The target is a bacterial protein annotated as a putative addiction module antidote protein.

Target sequence: MTNNKTWSEYRKSYLSDPEKAKSYLETAFEEFQTDDDRAALMLALRNVAEAQGGISKLAESVDMKRENLYRTLSEKGNPTLETLRDILNGLHLKIRLEPMVETS

Starting nanobody, numbered sequentially along the chain: EVQLVESGGGLVQPGGSLTLSCAASGSPISQLGLAWYRQAPGKKRELVAGILVNSGSKYMDSVKGRFTISRDNAKNSVYLQMNSLRAEDTAVYYCAAGNQYGDEFAYWGQGTLVTVSS

Backbone model:
């Protein structure tokens, strides 16, 4: 499957809308709570960061070195709670908790 | 394992319309990113339209306003309505599905040929 970068470009354009980016991340966080796939969650954050002005811009806004933020938002990233808070603040998002709804 | 089977391709005159269908089995499409790609002879495969999980749709510029991607979760199917077809829309059209967070789709159909010719 060569040249599938077009999907990434379409996703980036879609995620430039803050409401759509919020819903995308809510799905990623919800999935992480059930499947424990941190890599997928980090990639979701990377995808939103890239769509919302780029990783360099986010790094500047949260006073992190670009290289550190890039590493944090990779498959192997495992940020501290404080780093995750700072990233979400830089993306203009806040955490809300909801009771779990047990579905089928 | 998700399997995707396209149908609805054929020969159509310029200005005509076709509806492509892609039936999925093995997993609910409601949990997948979905897309249509096309590949014309001698050209690179290109993304035509896509839908993210719990999200709206996106189109390449040349088909915007003419093509509509949609899904029917109850029938586990995704569709591409193609209107005002042009000769340059001639291609094999592929349905693709997968994890919406990665850069590649994991599941692909066999393709269905659309020929726009007078």
């Amino acid at each position: 499957m060569t040249n599938n970068k077009t999907w990434s470009e379409y996703r980036k354009s879609y995620l430039s809308d803050p409401e759509k980016a919020k819903s995308y991340l809510e799905t990623a966080f919800e999935e992480f709570q059930t499947d424990d796939d941190r890599a997928a969650l980090m990639l979701a954050l990377r995808n939103v960061a890239e769509a919302q002005g780029g990783i360099s811009k986010l790094a500047e806004s949260v006073d992190m070195k670009r290289e550190n933020l890039y590493r944090t938002l990779s498959e192997k990233g495992n940020p501290t709670l404080e780093t995750l808070r700072d990233i979400l603040n830089g993306l203009h998002l806040k955490i809300r908790l909801e009771p779990m709804v047990e579905t089928s | 394992e998700v399997q995707l089977v396209e149908s609805g391709g054929g020969l159509v005159q310029p200005g005509g319309s076709l509806t492509l269908s892609c039936a999925a089995s093995g997993s609910p499409i409601s949990q997948l990113g979905l897309a249509w790609y096309r590949q014309a002879p001698g050209k690179k495969r290109e993304l035509v339209a896509g839908i993210l999980v719990n999200s709206g749709s996106k189109y390449m510029d040349s088909v915007k306003g003419r093509f509509t991607i949609s899904r029917d979760n109850a029938k586990n199917s995704v569709y591409l309505q193609m209107n005002s077809l042009r000769a340059e829309d001639t291609a094999v059209y592929y349905c693709a599905a997968g994890n919406q967070y990665g850069d590649e789709f994991a599941y692909w159909g066999q393709g269905t040929l659309v020929t726009v010719s007078s």

Each substitution's effect is inferred from how a model judges the interface it predicts, so structures and outcomes alike are computed, not measured.

What does A35Y + Y101F + F105Y do to the starting nanobody? Predicted binding is weaker, and the start remains the reference, the design each new variant is built from and compared with. The variant enlarges a CDR1 side chain, removes a hydroxyl from one CDR3 ring and adds one to another. Neither design has a reliable placement on the target, so contacts cannot explain the loss.

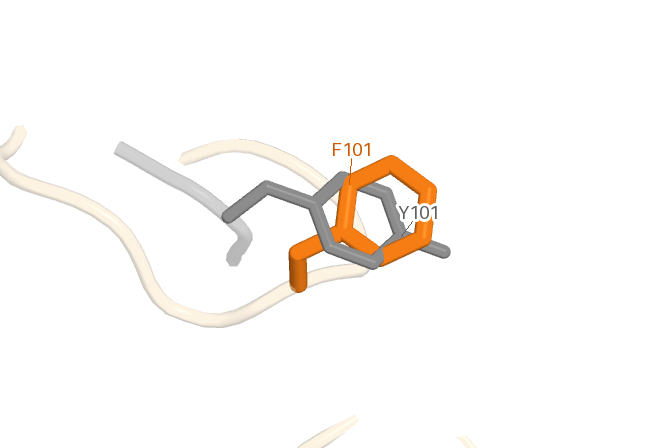
Y101F, with the old binder laid onto the new pose, the old side chain in gray and the new in orange; target residues, blue in these close-ups, are too distant to appear here. Dashes in these pictures mark polar contacts in a single prediction; the text goes by what most predictions agree on, which may be fewer bonds.

How about Q100E, which puts a negative charge in CDR3? Computed binding is essentially unchanged, and the glutamine stays. The binder's position is uncertain with either residue, so the tie says little about the chemistry this site prefers.

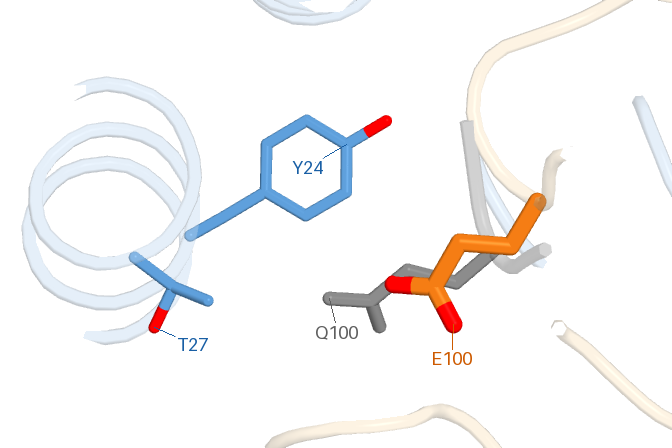
Q100E, with target residues Y24 and T27.

Does adding a single methyl group to CDR1, with G33A, matter? It brings a predicted gain, and this variant becomes the reference. The binder now settles into a credible pose, with its A33 against the target's W7. The methyl may give that indole ring a small nonpolar surface to rest on, and alanine may also steady the loop, since it allows fewer backbone shapes than glycine.

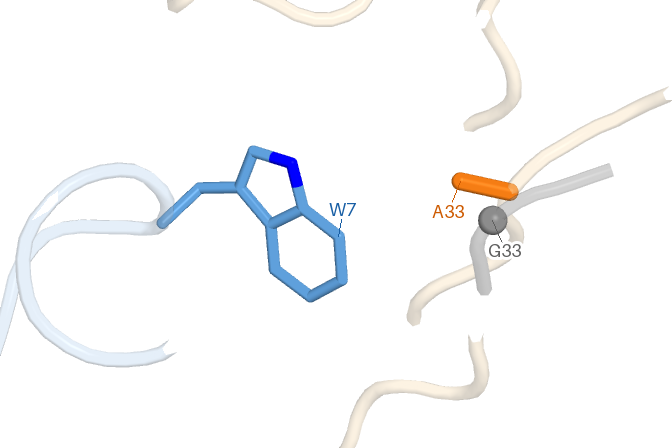
G33A beside the target's W7.

What comes of L52V + Q100M + Y101T? A large predicted loss, so none of the three is kept. In the reference, the binder's L52 in CDR2 lies against target W7 and Y14, and its Q100 against target Y24. Its Y101 reaches across the target's Y24, A28, E31, A40 and A44, hydrogen bonding to E31 and the backbone of A28. The variant has no dependable pose. Shrinking two interface side chains plausibly removes too much packing, but the blame cannot be divided among the substitutions.

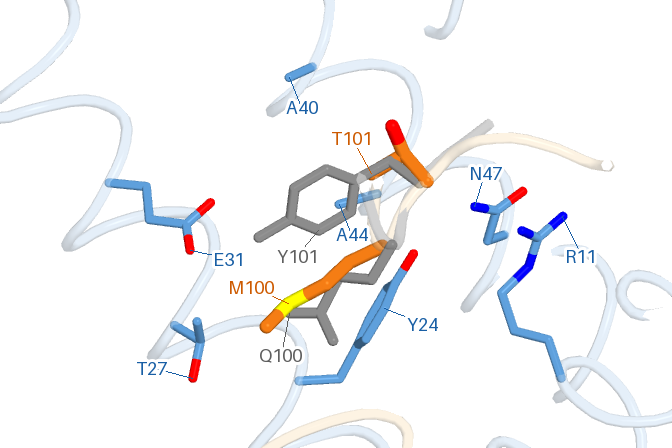
Y101T and Q100M, with target residues including R11, Y24, E31 and N47.

And if CDR2 takes an aromatic ring, with L52F? Predicted binding is stronger, and F52 joins A33 in the reference. The phenylalanine keeps the leucine's contacts with target W7 and Y14 and also reaches R11. A broad, flat ring suits both aromatic neighbors and the flank of an arginine, which probably explains the gain. Elsewhere, binder K58 meets target S13, while binder Q100 loses a backbone hydrogen bond to target R11 and binder D103 a salt bridge to target R46.

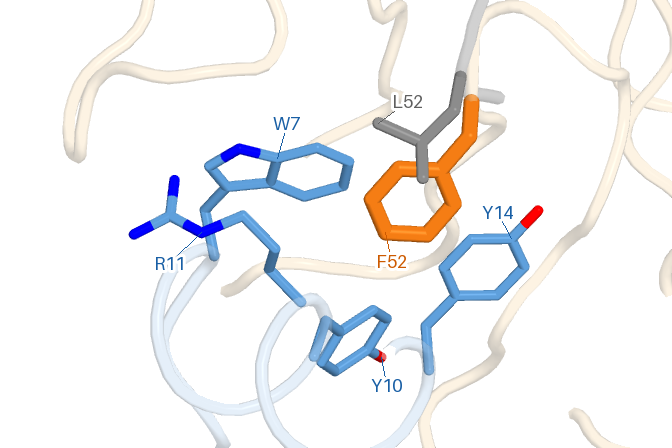
L52F among the target's W7, Y10, R11 and Y14.

What happens when Q31G removes a CDR1 side chain? Computed binding holds level, and the reference keeps Q31. The glutamine only grazes the target's E31 and the glycine makes no lasting contact, so there seems to be little at stake here.

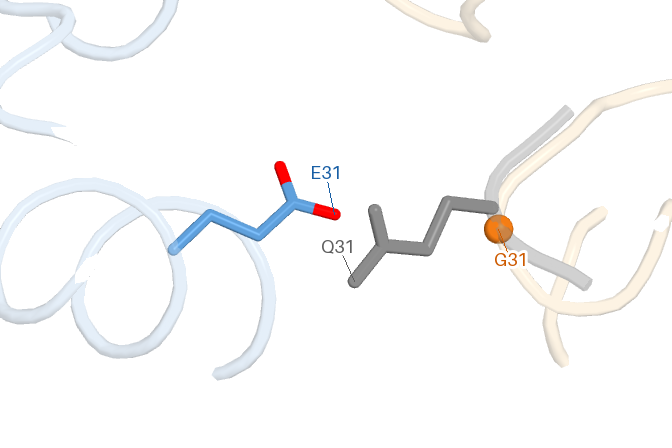
The binder's Q31G and the target's E31.

How does CDR2 respond to G56P? Computed binding goes down sharply, and the proline is dropped. It actually sits more closely against target Y14 than the glycine, which only brushes it, and binder S55 joins that contact. However, binder K58 leaves target S13 and binder Q100 stops packing against target Y24. Proline's restricted backbone may reshape the loop at a cost to the wider fit.

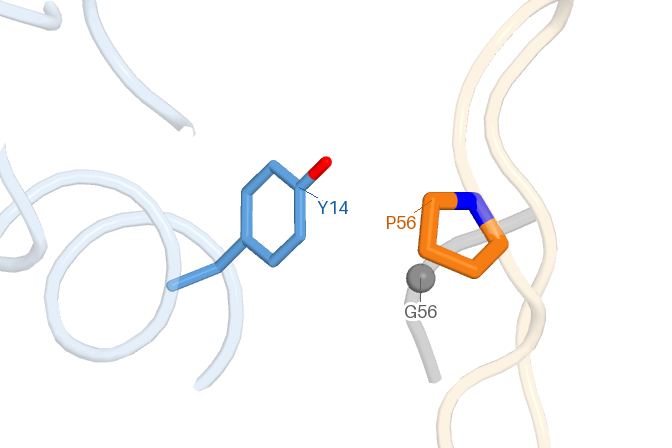
G56P next to the target's Y14.

What about a small branched side chain in CDR2, with F52V? Predicted binding is much weaker, so F52 stays. Valine still touches target W7 and Y14 but no longer reaches R11, and binder Q100 loses both its packing and its backbone hydrogen bond with target Y24. New contacts, such as binder V53 against that same tyrosine, evidently do not compensate. With phenylalanine ahead of both leucine and valine, this position appears to reward a large ring.

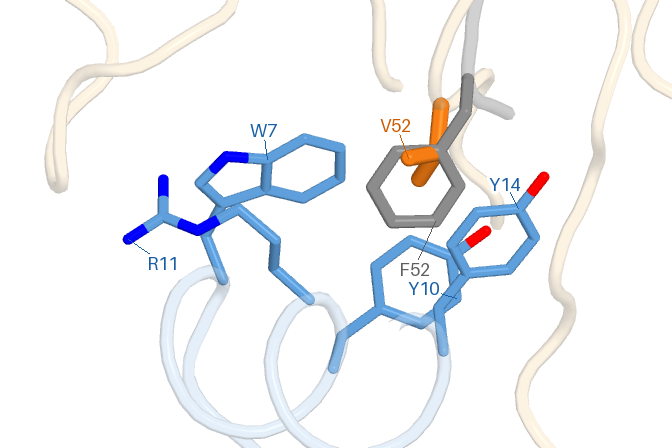
F52V with target W7, Y10, R11 and Y14.

What does Y101I do in CDR3? It makes no appreciable predicted difference, and the reference retains the tyrosine. Isoleucine gives up the contacts with target Y24, A28 and E31, including the hydrogen bond to E31. It keeps target A40 and A44, adds L43, and preserves the backbone hydrogen bonds to R11 and N47. This suggests that nonpolar packing and a well-placed backbone matter more here than the hydroxyl.

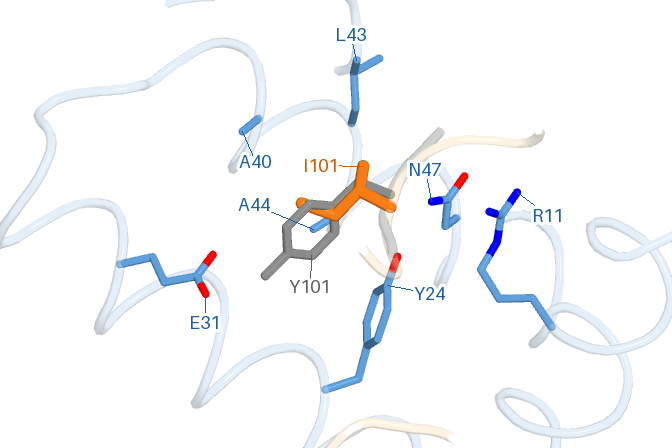
Y101I with target R11, Y24, E31, A40, L43, A44 and N47.

How does Q100E fare now that the reference carries A33 and F52? This time it gives a large predicted loss and is set aside. The glutamate still lies against target Y24, but its backbone hydrogen bond moves from Y24 to R11, and binder Y101 stops packing against target E31. A charge may be costly to shield from water beside an aromatic ring. The earlier tie probably reflects a binder with no settled interface to disturb.

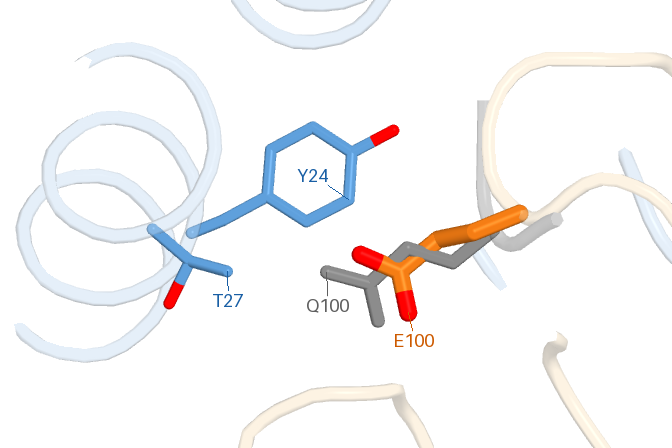
Q100E in the current background, near target Y24 and T27.

What if F105M trades a CDR3 ring for a flexible chain? Predicted binding is about the same, so F105 remains. Both side chains rest against the target's W7, while some backbone hydrogen bonds to target Y10 and R11 change partners. Methionine seems to offer the tryptophan an equally acceptable nonpolar surface.

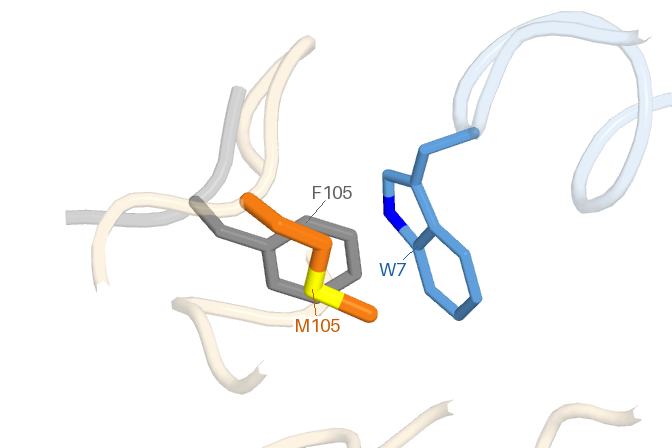
F105M beside target W7.

What is the effect of D103W, also in CDR3? Computed binding goes down, and the aspartate is kept. Binder D103 forms a salt bridge with target R11, whereas the tryptophan only skims target W7. The likely problem is that the arginine loses a polar partner and the added bulk finds little to pack against.

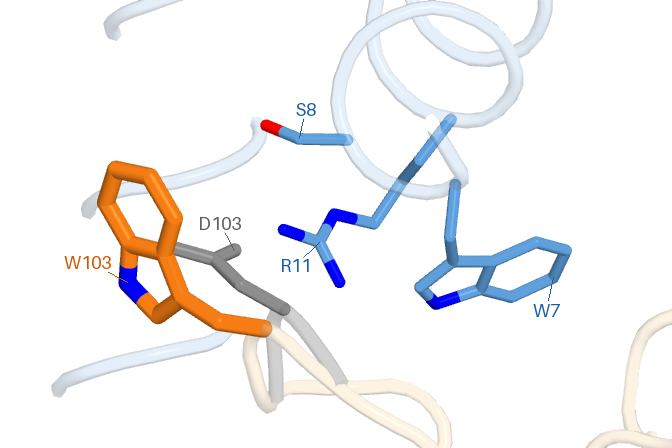
D103W with the target's W7, S8 and R11.

Does K58V in CDR2 change anything? Yes, it is a predicted gain, and the variant becomes the new reference. The lysine lies along target Y10, S13 and Y14 and hydrogen bonds to S13; valine keeps only the two tyrosines. A compact, uncharged side chain probably suits this aromatic patch better. Binder F52 also extends its reach to target Y24, and binder Q100 regains its backbone hydrogen bond to target R11.

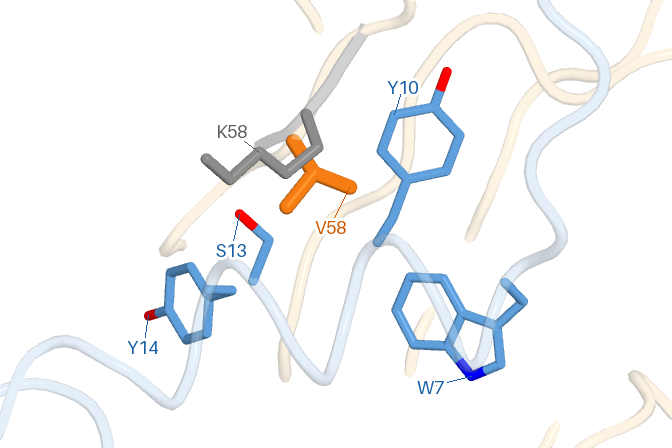
K58V with target W7, Y10, S13 and Y14.

Where does G56D + N99S + G102K lead? Computed binding goes up, and all three substitutions are carried forward. Where glycine hardly met the target, binder D56 packs against and hydrogen bonds to target Y14 and forms a salt bridge with K20. In CDR3, K102 keeps the backbone hydrogen bond to target R11, adds one to W7 and pairs its charge with E75. Binder position 99 has no stable contact before or after. The new charge pairs are a plausible explanation, though no variant tests these substitutions separately.

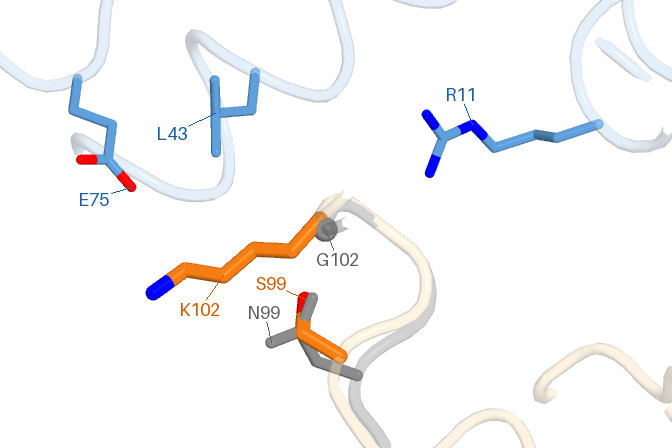
G102K and N99S, with target R11, L43 and E75.

What follows from F52N + Y59L + Y101W? Predicted binding is far weaker, and the reference stands. Binder F52 packs against target W7, R11, Y14 and Y24, while asparagine makes only glancing contacts. Binder position 59 loses a faint touch on target Y10, and W101 keeps much of the tyrosine's packing but not its hydrogen bonds to target A28 and E31. Losing the ring at 52 fits the F52V result, although the other two substitutions may contribute.

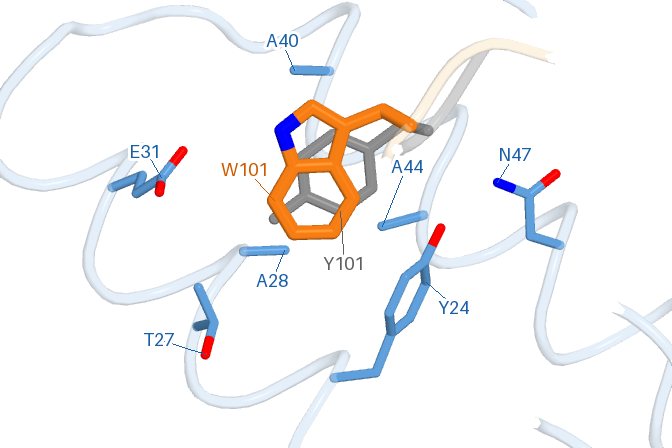
Y101W with target Y24, T27, A28, E31, A40, A44 and N47.

How does an acidic residue in CDR2, from G50D, turn out? The prediction is a tie, and G50 stays. The aspartate presses against target W7, which the glycine scarcely reaches, but binder F52 loses touch with target Y24. These shifts may cancel, or a carboxylate may simply gain little from lying against an indole.

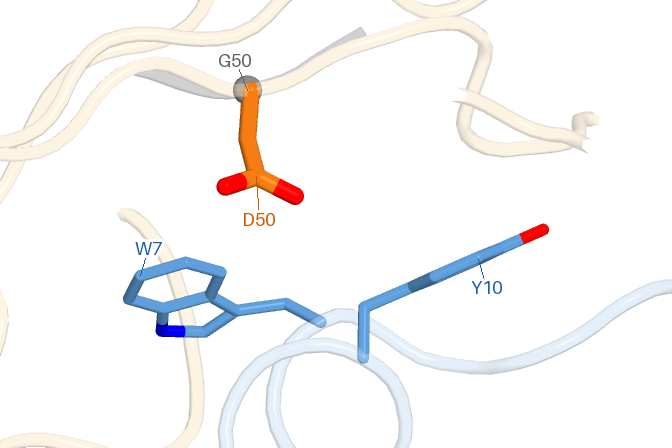
G50D near target W7 and Y10.

What if D103N removes a charge while keeping the shape? Computed binding hardly moves, and the reference keeps D103. Both residues contact target S8, and the salt bridge to target R11 becomes a hydrogen bond. Taken with D103W, this suggests that a small polar partner for the arginine is enough, charged or not.

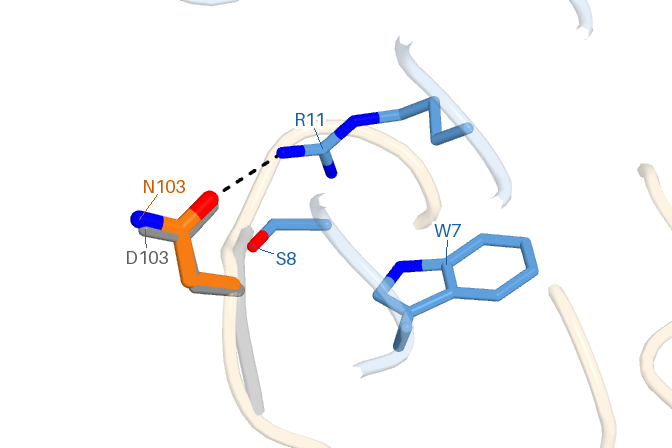
D103N with target W7, S8 and R11.

How does Q31H + D56T + Y101N compare? It is a large predicted loss and is not adopted. Binder H31 gains a hydrogen bond to target E31, but T56, though still against target Y14, loses the hydrogen bond to it and the salt bridge to K20. Binder N101 finds new hydrogen bonds, yet of the tyrosine's packing it retains only target A44. Since isoleucine is tolerated at 101, lost nonpolar surface is a reasonable suspect, as is the broken charge pair at 56.

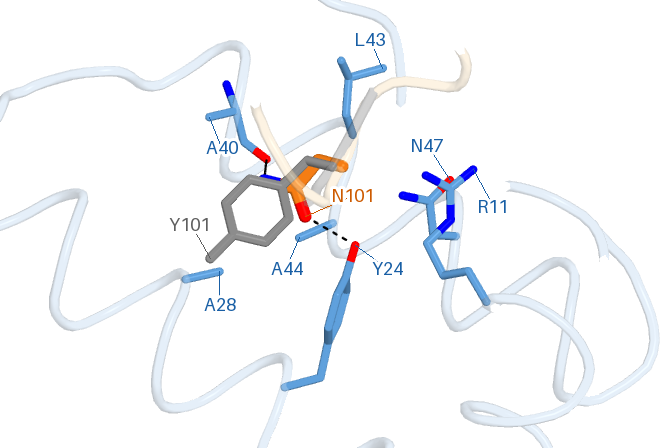
Y101N with target residues including R11, Y24, A40, A44 and N47.

What does one extra carbon do, in V58I? Predicted binding is effectively unchanged, so V58 stays. Isoleucine keeps the contacts with target Y10 and Y14 and adds W7 without evident benefit. Either branched nonpolar residue appears to serve this patch.

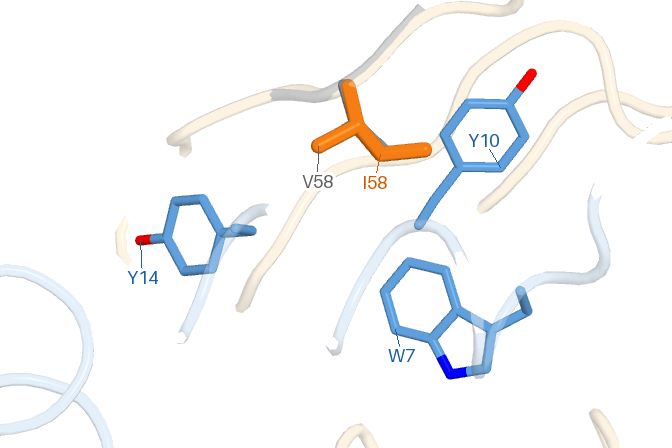
V58I with target W7, Y10 and Y14.

The best design overall carries G33A + L52F + G56D + K58V + N99S + G102K. Its predicted binding is far stronger than that of the start, and its interface is modelled with confidence.

Its sequence: EVQLVESGGGLVQPGGSLTLSCAASGSPISQLALAWYRQAPGKKRELVAGIFVNSDSVYMDSVKGRFTISRDNAKNSVYLQMNSLRAEDTAVYYCAAGSQYKDEFAYWGQGTLVTVSS

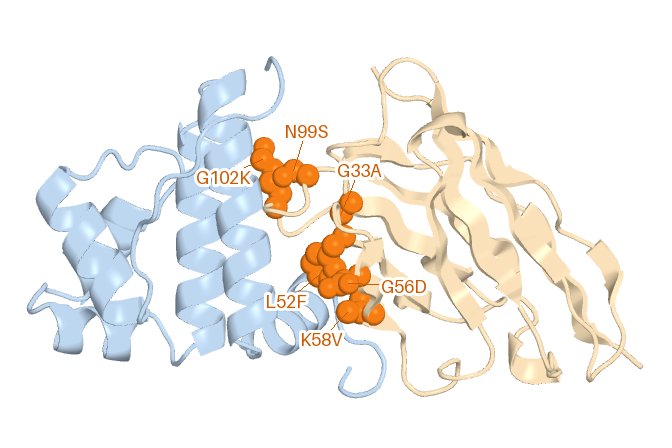
The whole complex, with the target in pale blue, the binder in pale orange and the side chains that differ from the start as orange spheres.

What, then, does this target want from a binder? The predictions favor nonpolar cover for the helical face bearing its W7, Y10 and Y14. On the binder, that means alanine rather than glycine at 33, phenylalanine at 52, valine or isoleucine at 58, and phenylalanine or methionine at 105, alongside framework L47. In CDR3 they favor neutral glutamine at 100 against target Y24, and tyrosine or isoleucine at 101 over target A40 and A44, with the loop's backbone hydrogen bonding to target R11 and N47.

Around this core, the favored design has complementary polar groups: binder N54 hydrogen bonding to target Y14, aspartate at 103 facing target R11 (asparagine does as well), and binder D56 and K102 opposite target K20 and E75, although those two are supported only as part of a combined change. The predictions argue against a small residue at binder position 52, proline at 56, lysine at 58, glutamate at 100 and tryptophan at 103, and more tentatively against short polar side chains at 101.